# Mutations at a nanobody interface with a bacterial anti-sigma factor antagonist

The target was an anti-sigma factor antagonist from an unclassified bacterium, possibly a single domain of the protein. The site combined hydrophobic helix and loop residues with a polar rim.

Target sequence: MEFKLEERSQGDVVVLDVRGNLDVQSAPTLKVRLDSLVNFGHQKIVLNLSDVGFIDSTGVGSLIYAQKIINPIKGGLRIIGITPRNLNVFSVMNLTDVFSIMKTEEAAVGSFHRDDSTVH

Starting nanobody: QVQLVESGGGLVQPGGSLRLSCAASGITGPLVGTGWYRQAPGKQRELVARSVLDIYTKYADSVKGRFTISRDNDKSTVYLQMNSLKPEDTAVYYCNIVTMAFGTSIVEESWGQGTQVTVSS

Backbone model:
């Protein structure tokens, strides 16, 4: 499965659609893209994992990296689309306490605007 | 088979210190998670400290500033340094590790048998 990243915009929120596996071969590509987004001033990022195959230990590391580089005060990282294959990784490692995991893209995007108003 | 052996528990006075150790053997994949949990009588097991890939660490609010999780990379040993102990820290403490193989989302969670910590005058 070829690793691929596609960007979409929802106002000031970037939705990054991830396809393929998160592992030693793909983690650098994800990290470079996230660095670019942050360097261009994007502060509100949603990672869509619905087309991700597996996430191994290196893949987990790349997600923790993403969490660290995106300033939670100015925005933050949201994760959606965790597949049944990958659900156990997140639950057993208690990653639900590390990441802001949302059920839908709409919930993830809306979570950045909860203090003022909901944008629809 | 992964086996975890905890040690270092015991009876200690309030304000005292203990260091719990968890020796792991039989690990067959990358170690991605380490943690300590505790269970007091009549209560649910709760997270005390967790480390993910040695780059993310979380502590329960009740132990922040007093407890420190660490590990010895060479010896597959996980530690919990407990300072300024209080009676409410009395519990059975359990070591937890999580391993996963490369190229898969398969994880294996392993638990120790527990070690008693009693904080009493």
């Amino acid at each position: 499965m070829e690793f691929k990243l596609e960007e979409r915009s929802q106002g000031d929120v970037v939705v990054l659609d991830v396809r393929g596996n998160l592992d030693v071969q793909s983690a650098p590509t994800l990290k470079v893209r996230l660095d670019s987004l942050v360097n261009f001033g994007h502060q509100k990022i949603v990672l869509n994992l619905s087309d991700v195959g597996f996430i191994d230990s290196t893949g987990v590391g790349s997600l923790i990296y993403a969490q660290k580089i995106i300033n939670p005060i100015k925005g933050g990282l949201r994760i959606i689309g965790i597949t049944p294959r990958n659900l156990n990784v997140f639950s057993v490692m208690n990653l639900t306490d590390v990441f802001s995991i949302m059920k839908t893209e709409e919930a993830a995007v809306g979570s950045f605007h909860r203090d003022d108003s909901t944008v629809h | 088979q992964v086996q975890l052996v905890e040690s270092g528990g015991g009876l200690v006075q309030p304000g005292g210190s203990l260091r719990l150790s968890c020796a792991a053997s039989g690990i067959t994949g990358p170690l991605v998670g380490t943690g300590w949990y505790r269970q007091a009588p009549g209560k649910q097991r709760e997270l005390v400290a967790r480390s993910v890939l040695d780059i993310y660490t979380k502590y329960a609010d009740s132990v922040k500033g007093r407890f420190t999780i660490s590990r010895d990379n060479d010896k597959s040993t996980v530690y919990l340094q407990m300072n300024s102990l209080k009676p409410e820290d009395t519990a059975v403490y359990y070591c937890n590790i999580v391993t996963m193989a490369f190229g898969t989302s398969i994880v294996e969670e392993s638990w120790g048998q527990g070690t008693q910590v009693t904080v009493s005058s």

All structures and effects on binding described here were predicted by a model, not measured in the laboratory. Numbering is sequential along each chain rather than by an antibody scheme, and residues belong to the nanobody unless assigned to the target.

Initially, CDR2 covered target V60, I64, M93, L95 and V98, while CDR3 ran across target I55–S57 and R85–V92. CDR1 touched target S57 and M93, and framework Y37 hydrogen-bonded to target N94. Each variant was made from the running best and compared with it.

## S105Q

S105Q in CDR3 was predicted to be harmful. Serine hydrogen-bonded to target N86 and the target I55 backbone, and rested against target R85. Glutamine kept those bonds, added one to target R85 and reached target F54 and V89. However, V98, M100 and V107 lost hydrophobic contacts, suggesting that the longer side chain displaced the loop.

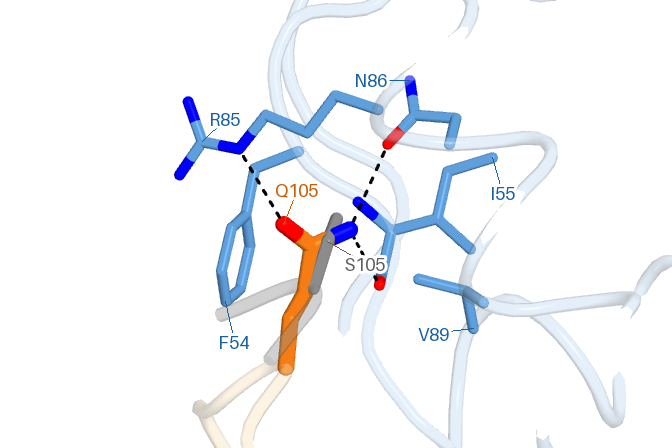
S105Q near target F54, I55, R85 and N86, with the old side chain gray, the new one orange and target residues blue. In every panel, a dashed line is a polar contact in that particular model; the description keeps to bonds found in a majority of the models.

## V98A and M100Y

This CDR3 pair gave a far poorer predicted binder, which could not be placed reliably. V98 had covered target V92 and M93, and M100 had lain across target D56, S57 and V89. Shrinking one side chain while putting a rigid ring in place of the other may have spoiled the fit.

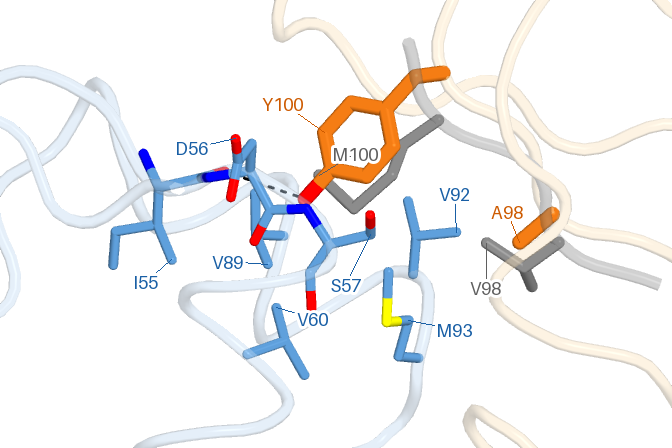
V98A and M100Y near target D56, S57, V89, V92 and M93.

## R50N and S105W

R50N with S105W was predicted to be harmful. In CDR2, asparagine turned marginal contacts into a hydrogen bond to the target M93 backbone and packing against target N94. Tryptophan lay against target F54 and R85 but lacked the serine's hydrogen bonds, a plausible cost. V98 also lost contact with target M93.

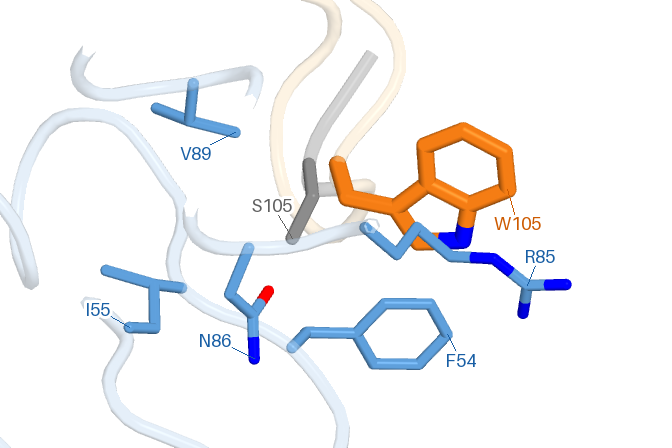
S105W near target F54, I55, R85 and N86.

## Y56V and S105F

The variant carrying Y56V and S105F was a much poorer predicted binder, with no dependable binding mode. Valine shortened a CDR2 side chain that had reached target V98, and phenylalanine removed the hydrogen-bonding hydroxyl at 105. Either could have been responsible.

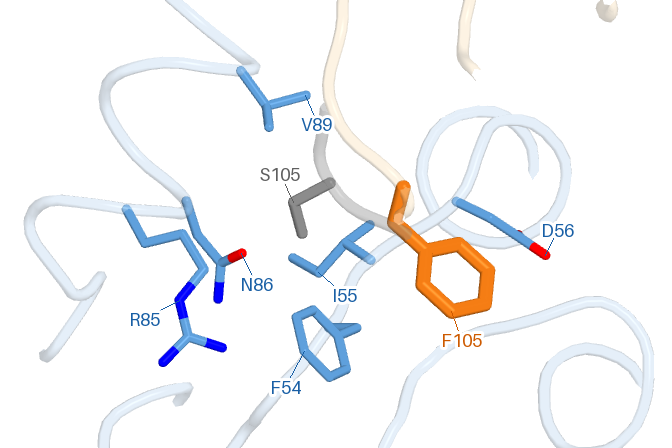
S105F near target F54, I55, R85 and N86.

## S105M

Alone, S105M was predicted to be very harmful, and the complex became uncertain. Methionine is longer than serine and cannot replace its hydrogen bonds to target I55 and N86. Together with S105Q, this suggested a need for both small size and polarity.

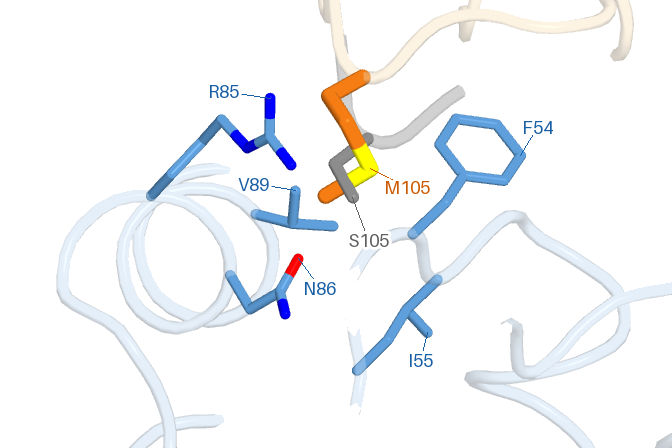
S105M near target I55, R85 and N86.

## I55Y and S105F

Combining I55Y with S105F produced a far poorer predicted binder whose placement was unreliable. In CDR2, I55 had packed against target I64, with a backbone hydrogen bond to target K68. Tyrosine added bulk there, but its effect could not be separated from the loss of S105.

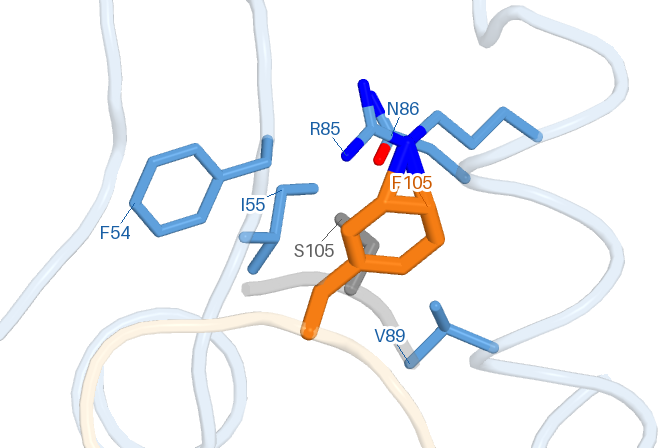
S105F beside target F54, I55 and N86.

## Y56I and V107S

These mutations together were predicted to be harmful. Isoleucine retained the contact with target V98 and added target I64. In CDR3, serine traded the valine's packing against target V89 and V92 for a hydrogen bond to target N88, and nanobody V98 lost target M93. The new bond probably did not repay the lost hydrophobic cover.

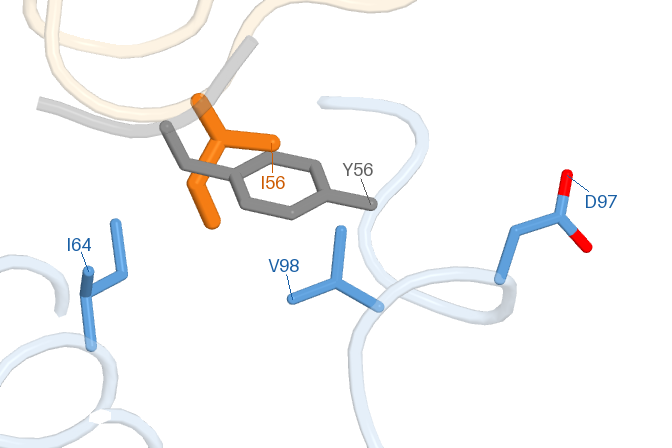
Y56I near target I64, D97 and V98.

## S105K and E109R

S105K with E109R was predicted to be strongly harmful, leaving no credible arrangement of the complex. Lysine replaced the small serine beside target R85, where like charges might repel. Arginine reversed the charge of a CDR3 residue that had rested on target V92.

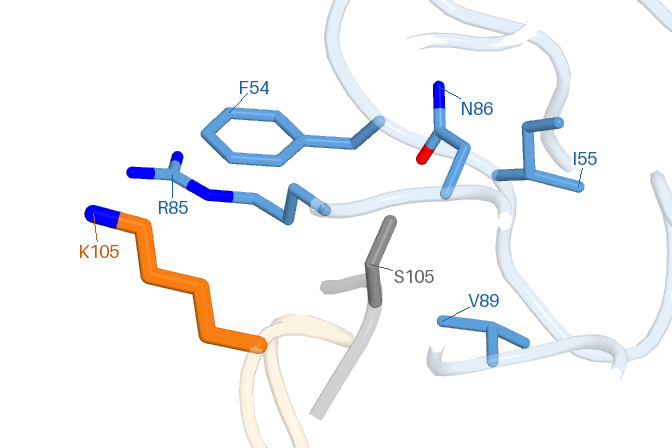
S105K near target I55, R85 and N86.

## F102N

F102N in CDR3 was predicted to be helpful and became the running best. Both side chains only grazed target D56 and S57, so local contacts did not explain the gain. Elsewhere, framework L47 met target N94, and R50 gained a hydrogen bond to the target V92 backbone.

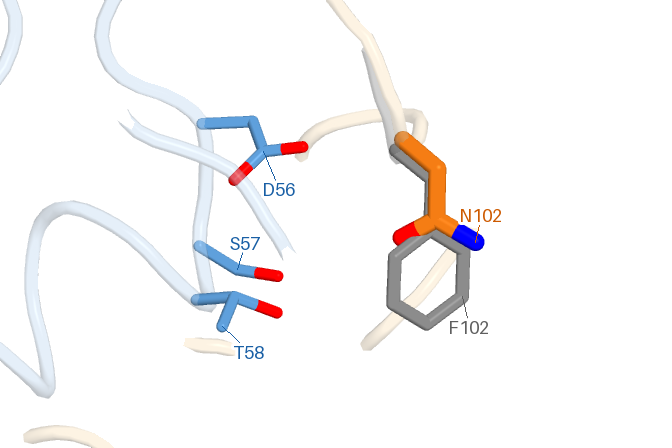
F102N near target D56, S57 and T58.

## Y56G and V107N

This pair yielded a much poorer predicted binder that the model could not position with confidence. In the running best, Y56 covered target I64, L95 and V98, and V107 covered target V89 and V92. Glycine and asparagine presumably left both hydrophobic patches poorly buried.

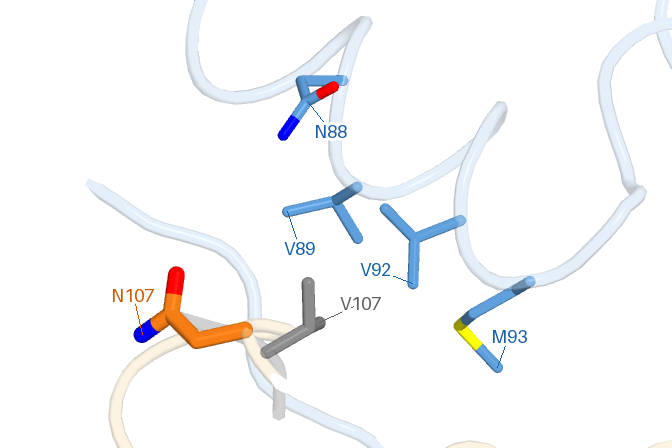
V107N near target N88, V89 and V92.

## K58H and N102L

K58H with N102L was predicted to be harmful. K58 in CDR2 had formed a salt bridge with target D97 and a hydrogen bond to the target N94 backbone. The shorter, largely neutral histidine held no stable contact, which was the likelier cause, since leucine at 102 remained as peripheral as asparagine. R50 also lost its packing against target M93.

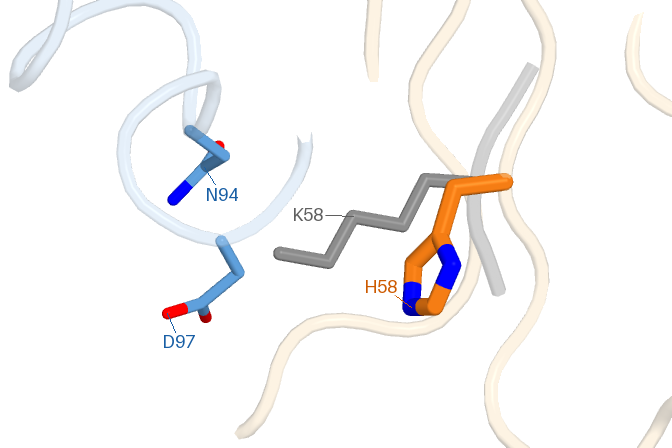
K58H near target N94 and D97.

## V98A and V107S

Replacing both valines gave a far poorer predicted binder. Alanine kept target M93 but no longer reached target V92, while serine gave up target V89 and V92 for hydrogen bonding to target N88. L47 and R50 lost contacts too. Polar bonds again appeared a poor substitute for covering this helix.

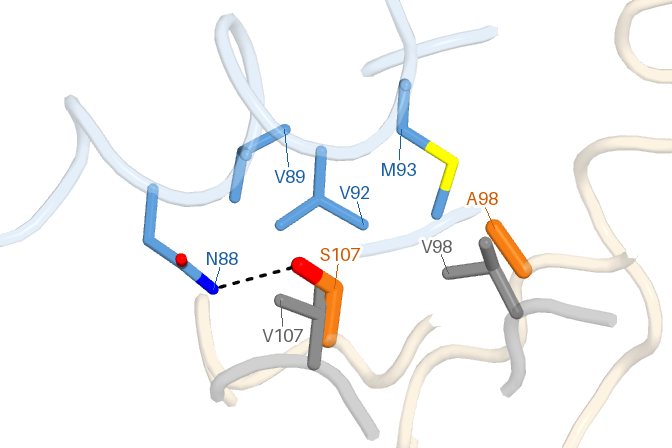
V98A and V107S near target N88, V89, V92 and M93.

## Y56D and S105T

The model predicted Y56D with S105T to be very harmful and found no trustworthy placement. Aspartate put a charge where tyrosine had covered hydrophobic residues, close to the acidic target D97. Threonine kept a hydroxyl but added a methyl group, and its own effect was not isolated.

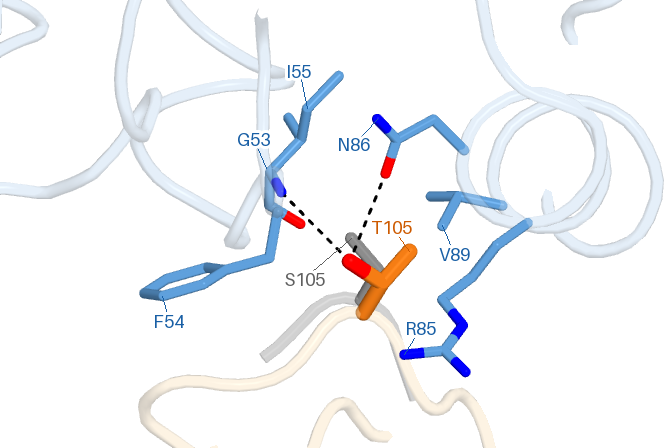
S105T near target F54, I55, R85 and N86.

## P30H and G103R

P30H with G103R gave a better predicted binder, and both were carried forward. In CDR1, histidine brushed target S57, whereas proline had made no lasting contact. In CDR3, arginine preserved the glycine's backbone hydrogen bond to target D56, and added a salt bridge with target D23 and packing against target F54. These contacts suggested a larger role for arginine, although neither mutation was tested alone.

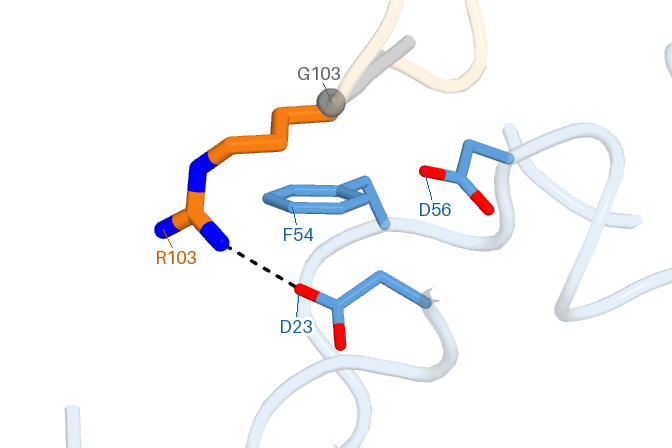
G103R near target D23, F54 and D56.

## V32T and Y56M

This pair was predicted to be helpful and joined the running best. Threonine in CDR1, similar in shape to valine, stayed against target S57 and M93 and added a hydrogen bond to target S57. Methionine covered target I64, L95 and V98 as tyrosine had. Contacts also formed between H30 and target S57, K58 and the target N94 backbone, and M100 and target M93. The gain could not be assigned to either mutation.

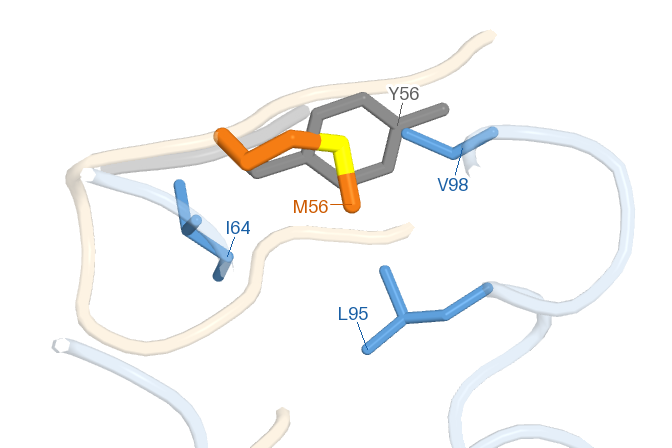
Y56M near target I64, L95 and V98.

## V52F and V107T

V52F with V107T made a far poorer predicted binder. In CDR2, phenylalanine kept the valine's contacts with target I64, M93 and L95 and extended to target S57 and V60. Threonine retained target V92 but lost target V89. H30 and L47 lost contacts, and the T32 hydrogen bond disappeared, possibly because the ring crowded the interface.

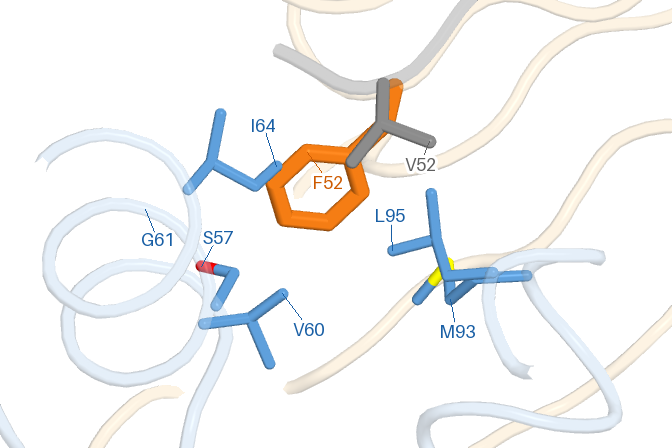
V52F near target S57, V60, I64, M93 and L95.

## L53M and I55Y

These CDR2 mutations were predicted to be highly harmful. Methionine touched target S57 instead of target V60, while tyrosine kept the contacts with target I64 and K68 and added target G61. H30 lost target S57, and T32 and R50 each lost a hydrogen bond, suggesting that the changed side chains shifted their neighbours.

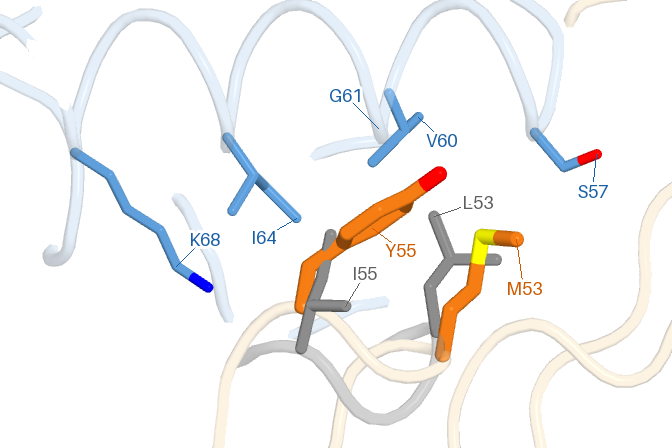
L53M and I55Y near target S57, V60, G61, I64 and K68.

## The final design

The best design carried P30H, V32T, Y56M, F102N and G103R. It was a far better predicted binder than the start, with a confidently modelled interface.

Final nanobody: QVQLVESGGGLVQPGGSLRLSCAASGITGHLTGTGWYRQAPGKQRELVARSVLDIMTKYADSVKGRFTISRDNDKSTVYLQMNSLKPEDTAVYYCNIVTMANRTSIVEESWGQGTQVTVSS

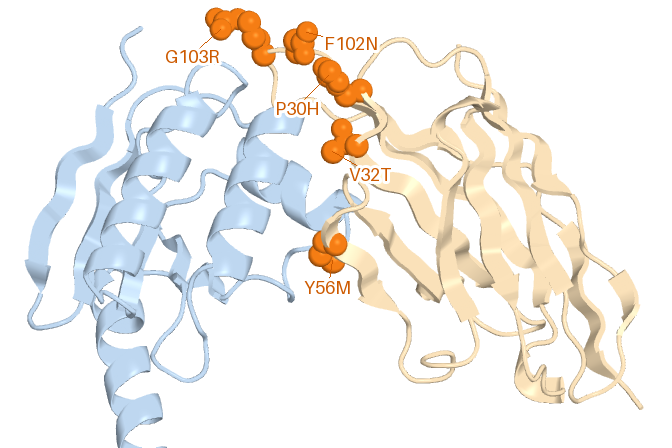
The final complex, with the target pale blue, the nanobody pale orange and side chains that differ from the start shown as orange spheres.

## What the predictions favored

The predictions favored a hydrophobic core of moderately sized side chains. V52, L53, I55 and M56 covered the patch around target V60, I64 and L95, while V98, M100 and V107 covered target V89, V92 and M93. Variants with aromatic rings at 52, 55 or 100, or with smaller or polar residues at 56, 98 or 107, were poorer predicted binders, although each carried a second mutation.

Around this core, the predictions favored matched polar partners: K58 for target D97, R103 for target D23, T32 for target S57, and Y37 and R50 for target N94. Peripheral position 102 did better with asparagine than with phenylalanine. Position 105 was best left as a small, hydrogen-bonding serine, since no variant that replaced it improved predicted binding. The main thing to avoid was gaining local contacts at the expense of the surrounding fit.